The target was a YjbQ family protein from Candidatus Micrarchaeota.

Target sequence: MEFFVSTKKKVELIDITEQVEGFVERSGVKTGACLVYAPHATAAVIINEFEPNLQSDFERVFEKMLPGGGYMHDKIDDNASAHLLSGILGSGRTIPVQDGRLALGTWQRIIFCEFDGPRAKRDITVTVMKV

Starting nanobody, numbered sequentially along the chain: QVQLQESGGGLVQPGGSLRLSCAASGRTSNTVALGWFRQAPGKGREFVASINLFSDDTDYTDSVKGRFTISRDNAKNTMYLQMNNLKPEDTATYYCARSPIINTDNLEDEFDHWGQGTQVTVSS

Co-folded model of the target and the binder:
């Protein structure tokens, strides 16, 4: 299943938990796993707390890693830092499904990370697998 | 594919009310939001109202806030637009639409499936 995210800034964190949870519930799978995958070399998916101050701290840290210059890929697309962040953080997460719901801890949210925005339409693949 | 069909349009006097319906059918599993847009003659299509299918959060354009109410019935896969205190400037073709996009600004190009439209005419 594909969802899409609209991103409005160069670096942006967007909570997508409700949409993924809703899809898991509608899938009818009670026990299994849910893959959340962003097929983009300049984006990532992380699991962490989604709190306004922590969100600002993540953005500041990511922006310090994005200043440009000195990277060889910048000779091509001028976005080497976004590729490196995507590679370091990872494009996807697999979350257990238990009792028809995502088995997330109390403070865990599914966060889409944009490193090369704005992008009108970033696709995200969500796949629920039975066990 | 998602299929959307509006109904409930008509002719009404100023101050009157109408309820529009939008029936959704087909594969709707990746729908994030449903919305209403309208197009007056000679104008572009403008946003009216939207509802997020996961949070039930609603949004309205300023000119209809307090007069229009968007709602849905999950059992029927139907969205409604209750329009009260109608004014001549509300005269337009009303379209329902759906979006698979998270974090939208309710822009026309963020909606990828549209109904055929239903006419609402408010005349004195």
């Amino acid at each position: 299943m594909e969802f899409f995210v609209s991103t409005k800034k160069k670096v942006e964190l967007i909570d997508i938990t409700e949409q993924v949870e809703g899809f898991v519930e509608r899938s009818g799978v009670k026990t299994g796993a849910c893959l959340v995958y962003a097929p983009h070399a300049t984006a990532a998916v992380i699991i962490n707390e989604f709190e306004p101050n922590l969100q600002s701290d993540f953005e500041r840290v990511f922006e310090k890693m994005l200043p440009g210059g000195g990277y060889m890929h910048d000779k091509i697309d001028d976005n080497a830092s976004a590729h490196l962040l995507s590679g370091i953080l990872g494009s996807g997460r697999t979350i257990p499904v238990q009792d028809g719901r995502l088995a997330l801890g109390t403070w865990q949210r599914i966060i889409f990370c944009e490193f090369d925005g704005p992008r009108a339409k970033r696709d995200i693949t969500v796949t629920v697998m039975k066990v | 594919q998602v299929q959307l069909q509006e109904s409930g349009g008509g002719l009404v006097q100023p101050g009157g009310s109408l309820r529009l319906s939008c029936a959704a059918s087909g594969r709707t599993s990746n729908t994030v939001a449903l919305g209403w847009f309208r197009q007056a003659p000679g104008k572009g299509r403008e946003f009216v109202a939207s509802i997020n299918l996961f949070s039930d959060d609603t949004d309205y354009t300023d000119s209809v806030k307090g007069r229009f109410t968007i709602s849905r019935d999950n059992a029927k896969n139907t969205m409604y637009l209750q329009m009260n205190n109608l004014k001549p400037e509300d005269t337009a073709t009303y379209y329902c639409a759906r979006s698979p996009i998270i974090n939208t600004d309710n822009l026309e190009d963020e909606f990828d499936h549209w109904g055929q439209g239903t006419q609402v005419t408010v005349s004195s």

All structures and effects described here were computed, and none was confirmed by experiment.

The variant p.Asn30Arg + p.Ile102Val + p.Asn103Phe + p.Thr104His was predicted to be strongly affinity-reducing. It could not be placed on the target with confidence. In the starting binder, Asn30 of CDR1 hydrogen-bonded to the backbone of target Glu2. In CDR3, Ile102 paired its backbone with target Phe4 and Ser6, Asn103 hydrogen-bonded to target Ser6, Lys8 and Glu12, and Thr104 grazed target Lys8. Phenylalanine cannot reproduce the side-chain hydrogen bonds of asparagine, but with four simultaneous substitutions the cause remained open.

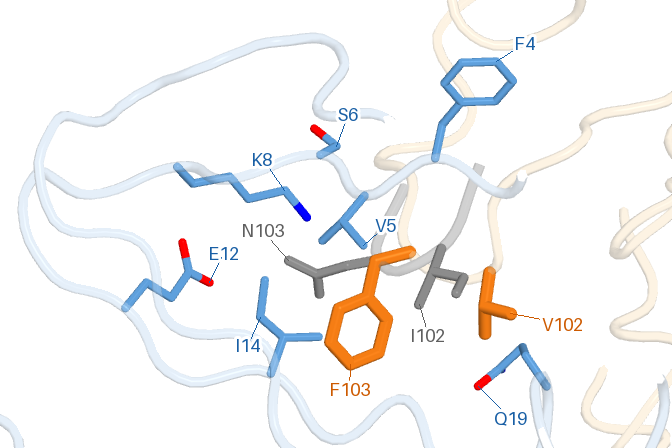
Binder p.Asn103Phe and p.Ile102Val, laid onto the earlier pose near target Phe4, Ser6, Lys8 and Glu12, with old side chains gray, new ones orange and target residues blue. Here and below, any dashes link polar atoms that lie close in one sampled model; the discussion ignores those that don't recur across predictions.

With p.Phe54Ile in place, the binder was predicted to underperform the running best, still the starting design. Phe54 of CDR2 had lain across a target helix, touching Glu18, Gln19, Gly22 and Arg26. Isoleucine reached only Glu18, and a new contact between binder Asn30 and target Phe23 did not compensate. A glycine leaves a shallow opening on a helix surface, which a broad, flat ring probably covered better than a short, branched side chain.

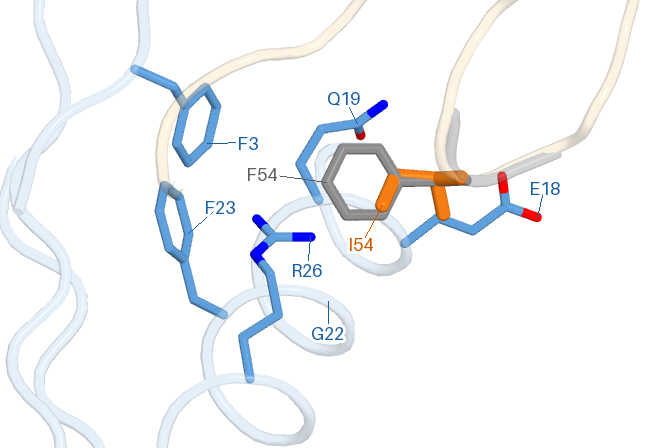
Binder p.Phe54Ile beside target Glu18, Gln19, Gly22 and Arg26.

Applied to the starting design, p.Ser55Asn + p.Pro100Arg + p.Ile101Leu + p.Asn103Met yielded a looser predicted binder. No reliable binding arrangement emerged. Binder Ser55 had lain at the fringe, near target Glu18, whereas the other three residues belonged to the CDR3 segment running along the target's first strand and adjoining loop. Pro100 had contacted target Phe4, and Ile101 target Phe4, Ser6 and Lys121. The amide of binder Asn103 was again removed, a plausible but unisolated contributor.

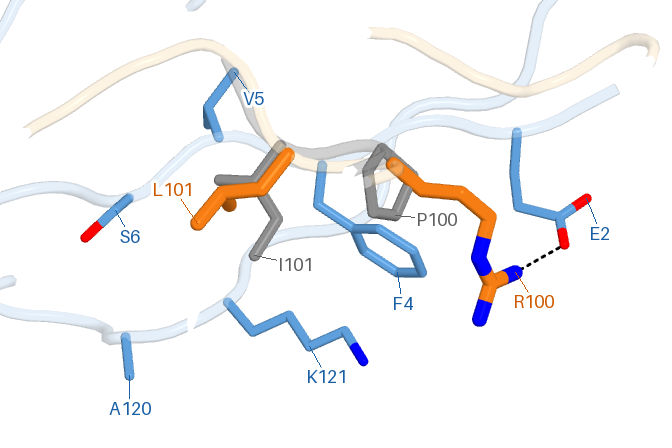
Binder p.Ile101Leu and p.Pro100Arg near target Phe4, Ser6 and Lys121.

Relative to the running best, p.Thr104Ile made the predicted interaction stronger. Both threonine and isoleucine at this CDR3 position made only glancing contact with target Lys8, so the contacts did not explain the gain. Exchanging a hydroxyl for hydrocarbon while retaining a β-branch may have suited the loop or the aliphatic part of the lysine. The substitution was carried forward.

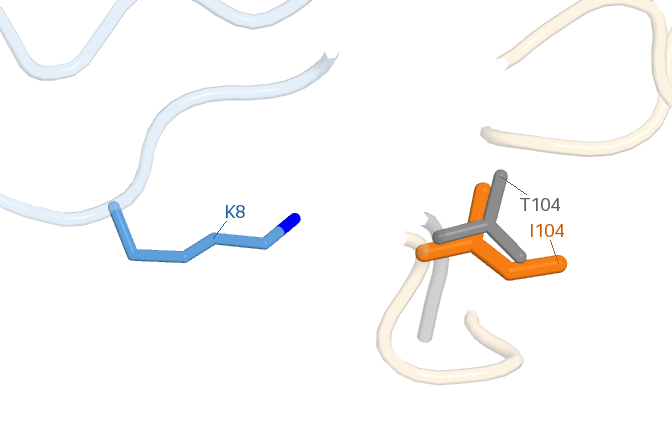
Binder p.Thr104Ile beside target Lys8.

With p.Ser29Asn, the binder was expected to bind about as tightly as the running best. This CDR1 position kept its hydrogen bond to target Arg26, and asparagine also rested against target Met1. Because the bond came from the binder's backbone, it probably depended little on the side chain. Serine was retained.

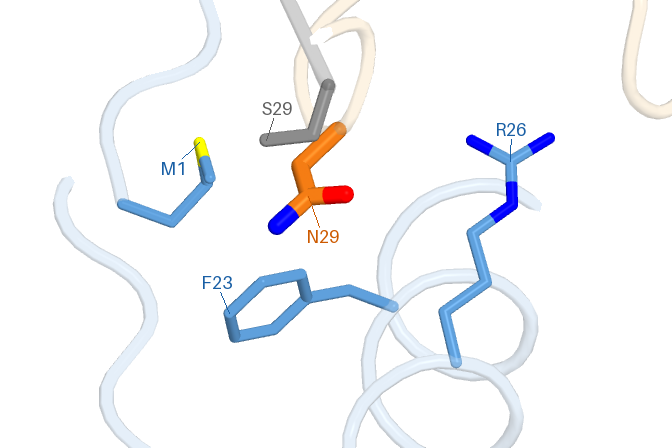
Binder p.Ser29Asn near target Met1 and Arg26.

For the p.Ile102Leu variant, predicted affinity rose above that of the running best. Leucine preserved the backbone hydrogen bonds to target Phe4 and Ser6 and the packing against target Val5, Ile16 and Gln19, while a salt bridge between binder Glu110 and target Lys8 disappeared. The contacts thus offered no direct explanation. Leucine branches one carbon farther from the backbone than isoleucine, and may have fitted better into the largely nonpolar space between strand and helix. It joined Ile104 in the running best.

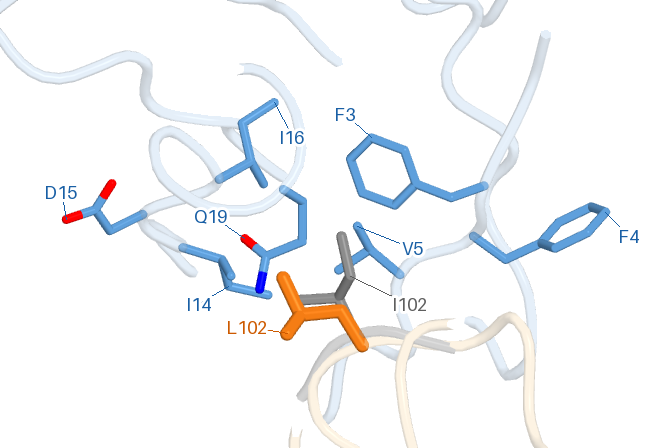
Binder p.Ile102Leu among target Phe4, Val5, Ile16 and Gln19.

The substitution p.Pro100Leu was classified as affinity-neutral in the prediction. Like proline, leucine packed against target Phe4 and formed a backbone hydrogen bond with it; elsewhere, binder Phe54 gained contact with target Phe23. The proline ring therefore seemed dispensable when another nonpolar residue took its place. The running best was unchanged.

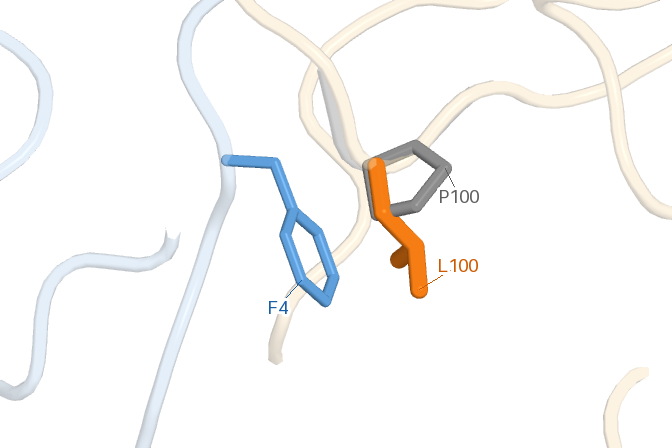
Binder p.Pro100Leu against target Phe4.

Carrying p.Ser29Glu, the binder roughly matched the running best in predicted affinity. Glutamate kept the contact with target Met1 and the backbone hydrogen bond to target Arg26 that serine made in this background. No salt bridge with the arginine appeared, illustrating that a nearby opposite charge does not guarantee an ion pair. Serine again remained.

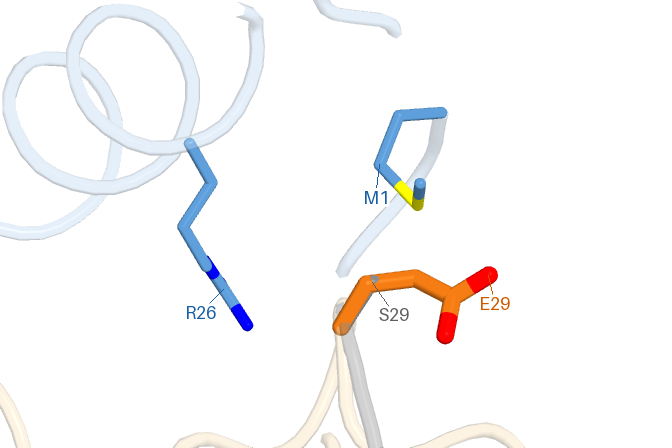
Binder p.Ser29Glu near target Met1 and Arg26.

Introduced into the running best, p.Val32Ile yielded a tighter predicted binder. This CDR1 residue packed against target Phe3 both before and after, and binder Phe54 gained contact with target Phe23. The extra methylene group plausibly filled space beside the Phe3 ring without altering the residue's β-branched, nonpolar character. Ile32 was carried forward with Leu102 and Ile104.

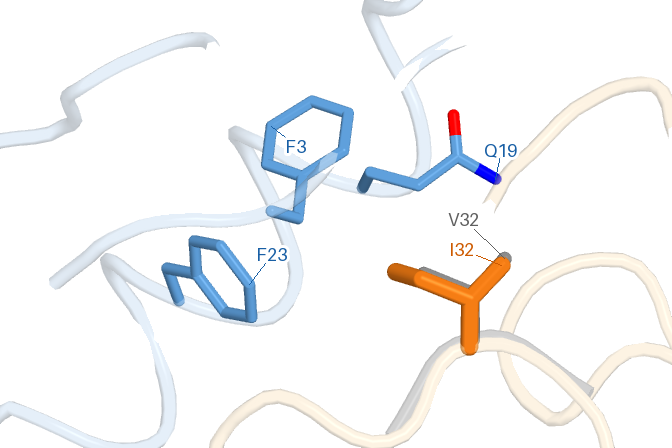
Binder p.Val32Ile near target Phe3, Gln19 and Phe23.

Compared with the running best, p.Ser55Phe made the predicted interaction much weaker. Phenylalanine packed against target Glu18, which serine had only brushed. However, binder Asn103 lost its hydrogen bond to target Glu12 and its packing on target Ile14, and binder Ser29 lost contact with target Met1. A bulky ring in this part of CDR2 may have shifted the whole binder, gaining one local contact at the expense of several distant ones.

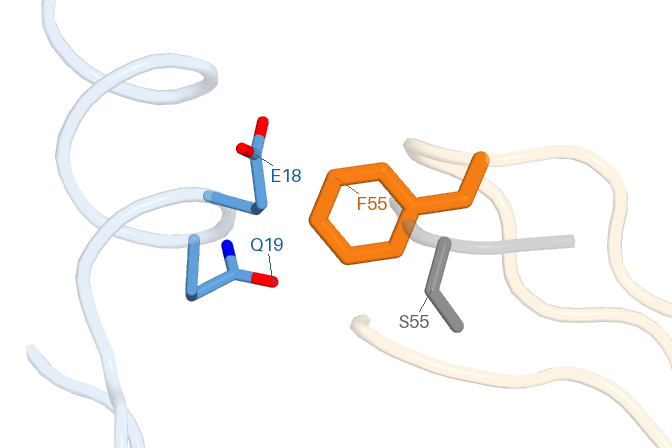
Binder p.Ser55Phe beside target Glu18 and Gln19.

With the reversion p.Leu102Ile, the binder was expected to bind less tightly. Isoleucine retained the backbone pairing and the packing partners of leucine, and even added target Phe3. Leucine had now been preferred in two backgrounds, suggesting that side-chain shape mattered more here than the number of neighbors touched. Leu102 stayed.

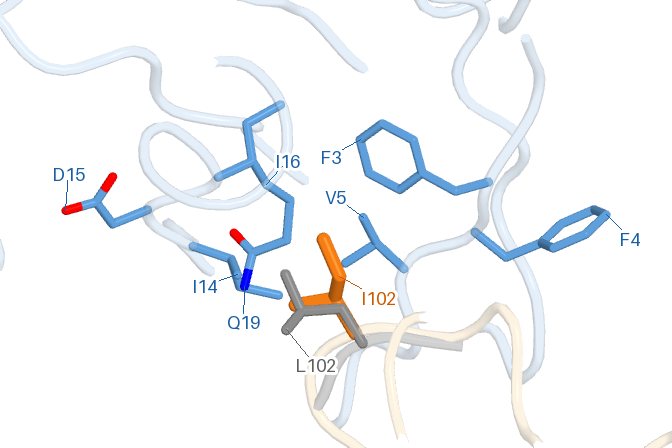
Binder p.Leu102Ile among target Phe3, Val5, Ile16 and Gln19.

For the p.Asn30Ile variant, predicted affinity fell below that of the running best. Isoleucine packed against target Met1 and Phe23 but could not make the hydrogen bond from asparagine to the backbone of target Glu2. The adjacent binder Ser29 also lost its contacts with target Met1 and Arg26. The amide appeared to hold CDR1 in position, a role that nonpolar packing did not replace.

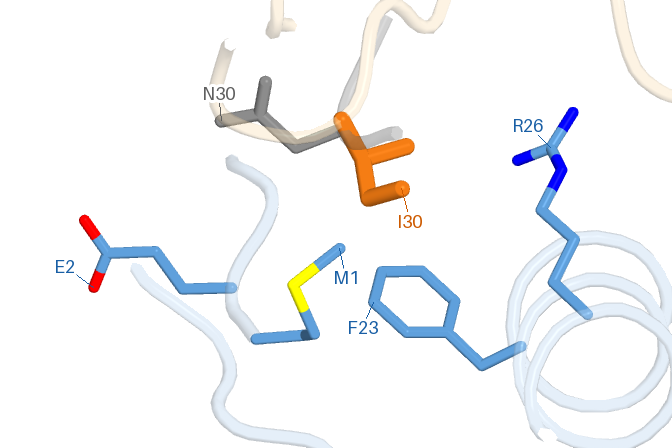
Binder p.Asn30Ile near target Met1, Glu2, Phe23 and Arg26.

The combination p.Ser29Leu + p.Ile32Leu + p.Phe54Gly + p.Leu102Phe was predicted to be strongly affinity-reducing. Its placement on the target was too uncertain to assign contacts. Glycine removed the binder's ring from the target helix, phenylalanine may have crowded the space beside target Val5 and Ile16, and the leucines altered CDR1 next to target Met1 and Phe3. No single substitution could be held responsible.

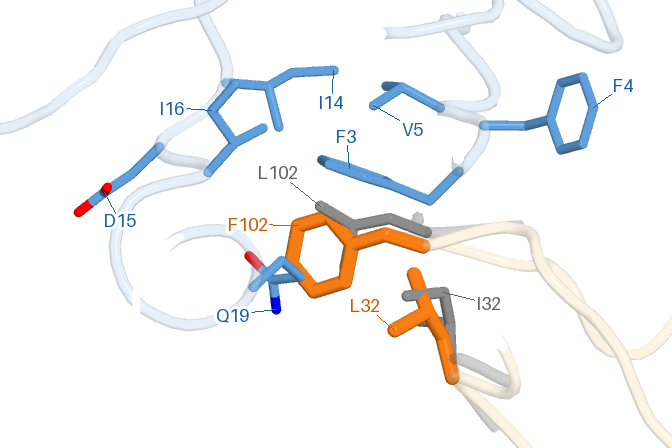
Binder p.Leu102Phe and p.Ile32Leu near target Phe3, Val5, Ile16 and Gln19.

With p.Ser55Thr in place, the binder was predicted to perform about as well as the running best. Threonine packed against target Glu18 without the distant losses seen with phenylalanine. The position seemed to have room for an added methyl group, though the closer contact brought no evident benefit. The substitution was not adopted at this stage.

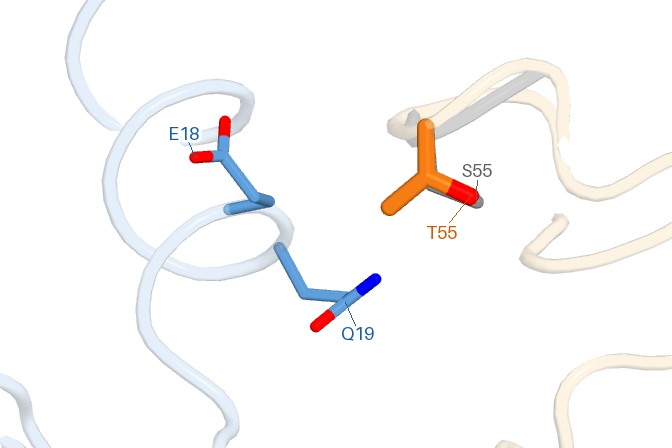
Binder p.Ser55Thr beside target Glu18 and Gln19.

Applied together, p.Asn52Glu + p.Ser55Thr + p.Ser99Thr + p.Pro100Leu yielded a tighter predicted binder than the running best. In CDR2, Glu52 only skimmed target Gln19, as asparagine had, and Thr55 packed against target Glu18. In CDR3, position 99 made no persistent target contact with either side chain, and Leu100 preserved the interactions with target Phe4. Contact with target Met1 passed from binder Ser29 to Asn30. Thr55 and Leu100 had each been neutral alone, so the gain might have arisen from position 52, position 99 or the combination; the contacts did not settle this. All four were kept.

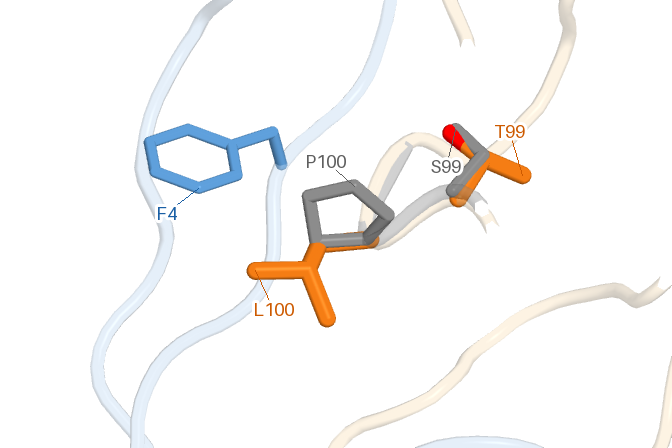
Binder p.Pro100Leu and p.Ser99Thr, shown with target Phe4.

This variant was the best overall, with a confidently modelled interface and far better predicted binding than the starting design. It carried p.Val32Ile + p.Asn52Glu + p.Ser55Thr + p.Ser99Thr + p.Pro100Leu + p.Ile102Leu + p.Thr104Ile.

Final sequence: QVQLQESGGGLVQPGGSLRLSCAASGRTSNTIALGWFRQAPGKGREFVASIELFTDDTDYTDSVKGRFTISRDNAKNTMYLQMNNLKPEDTATYYCARTLILNIDNLEDEFDHWGQGTQVTVSS

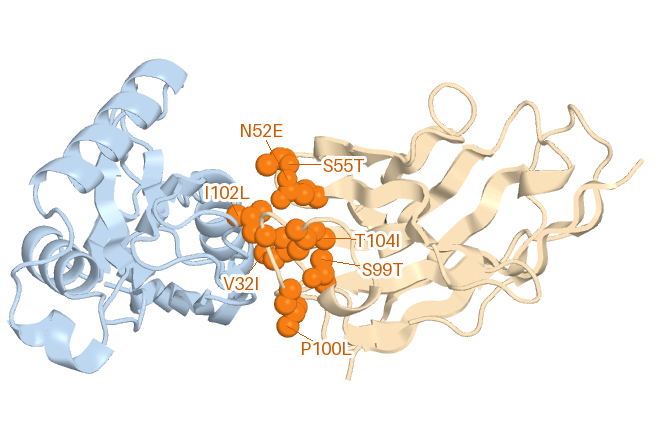
The final complex, with the target pale blue, the binder pale orange and side chains differing from the start shown as orange spheres.

Overall, the predictions favored a binder whose CDR3 paired its backbone with target Phe4 and Ser6, with proline or leucine at 100, leucine rather than isoleucine at 102, and isoleucine rather than threonine at 104. The best design also retained Ile101 against the target strand, Asn103 hydrogen-bonded to target Ser6 and Glu12, and Asp105 in a salt bridge with target Lys8, although none of these was varied alone. Outside CDR3, the predictions favored isoleucine at 32 against target Phe3, the Asn30 amide at the backbone of target Glu2, and an aromatic ring at 54 across the target helix. Binder position 29 accepted several polar residues, and position 55 suited serine or threonine. The predictions argued against a bulky ring at 55, a smaller side chain at 54, and trading the hydrogen bond at 30 for nonpolar contact.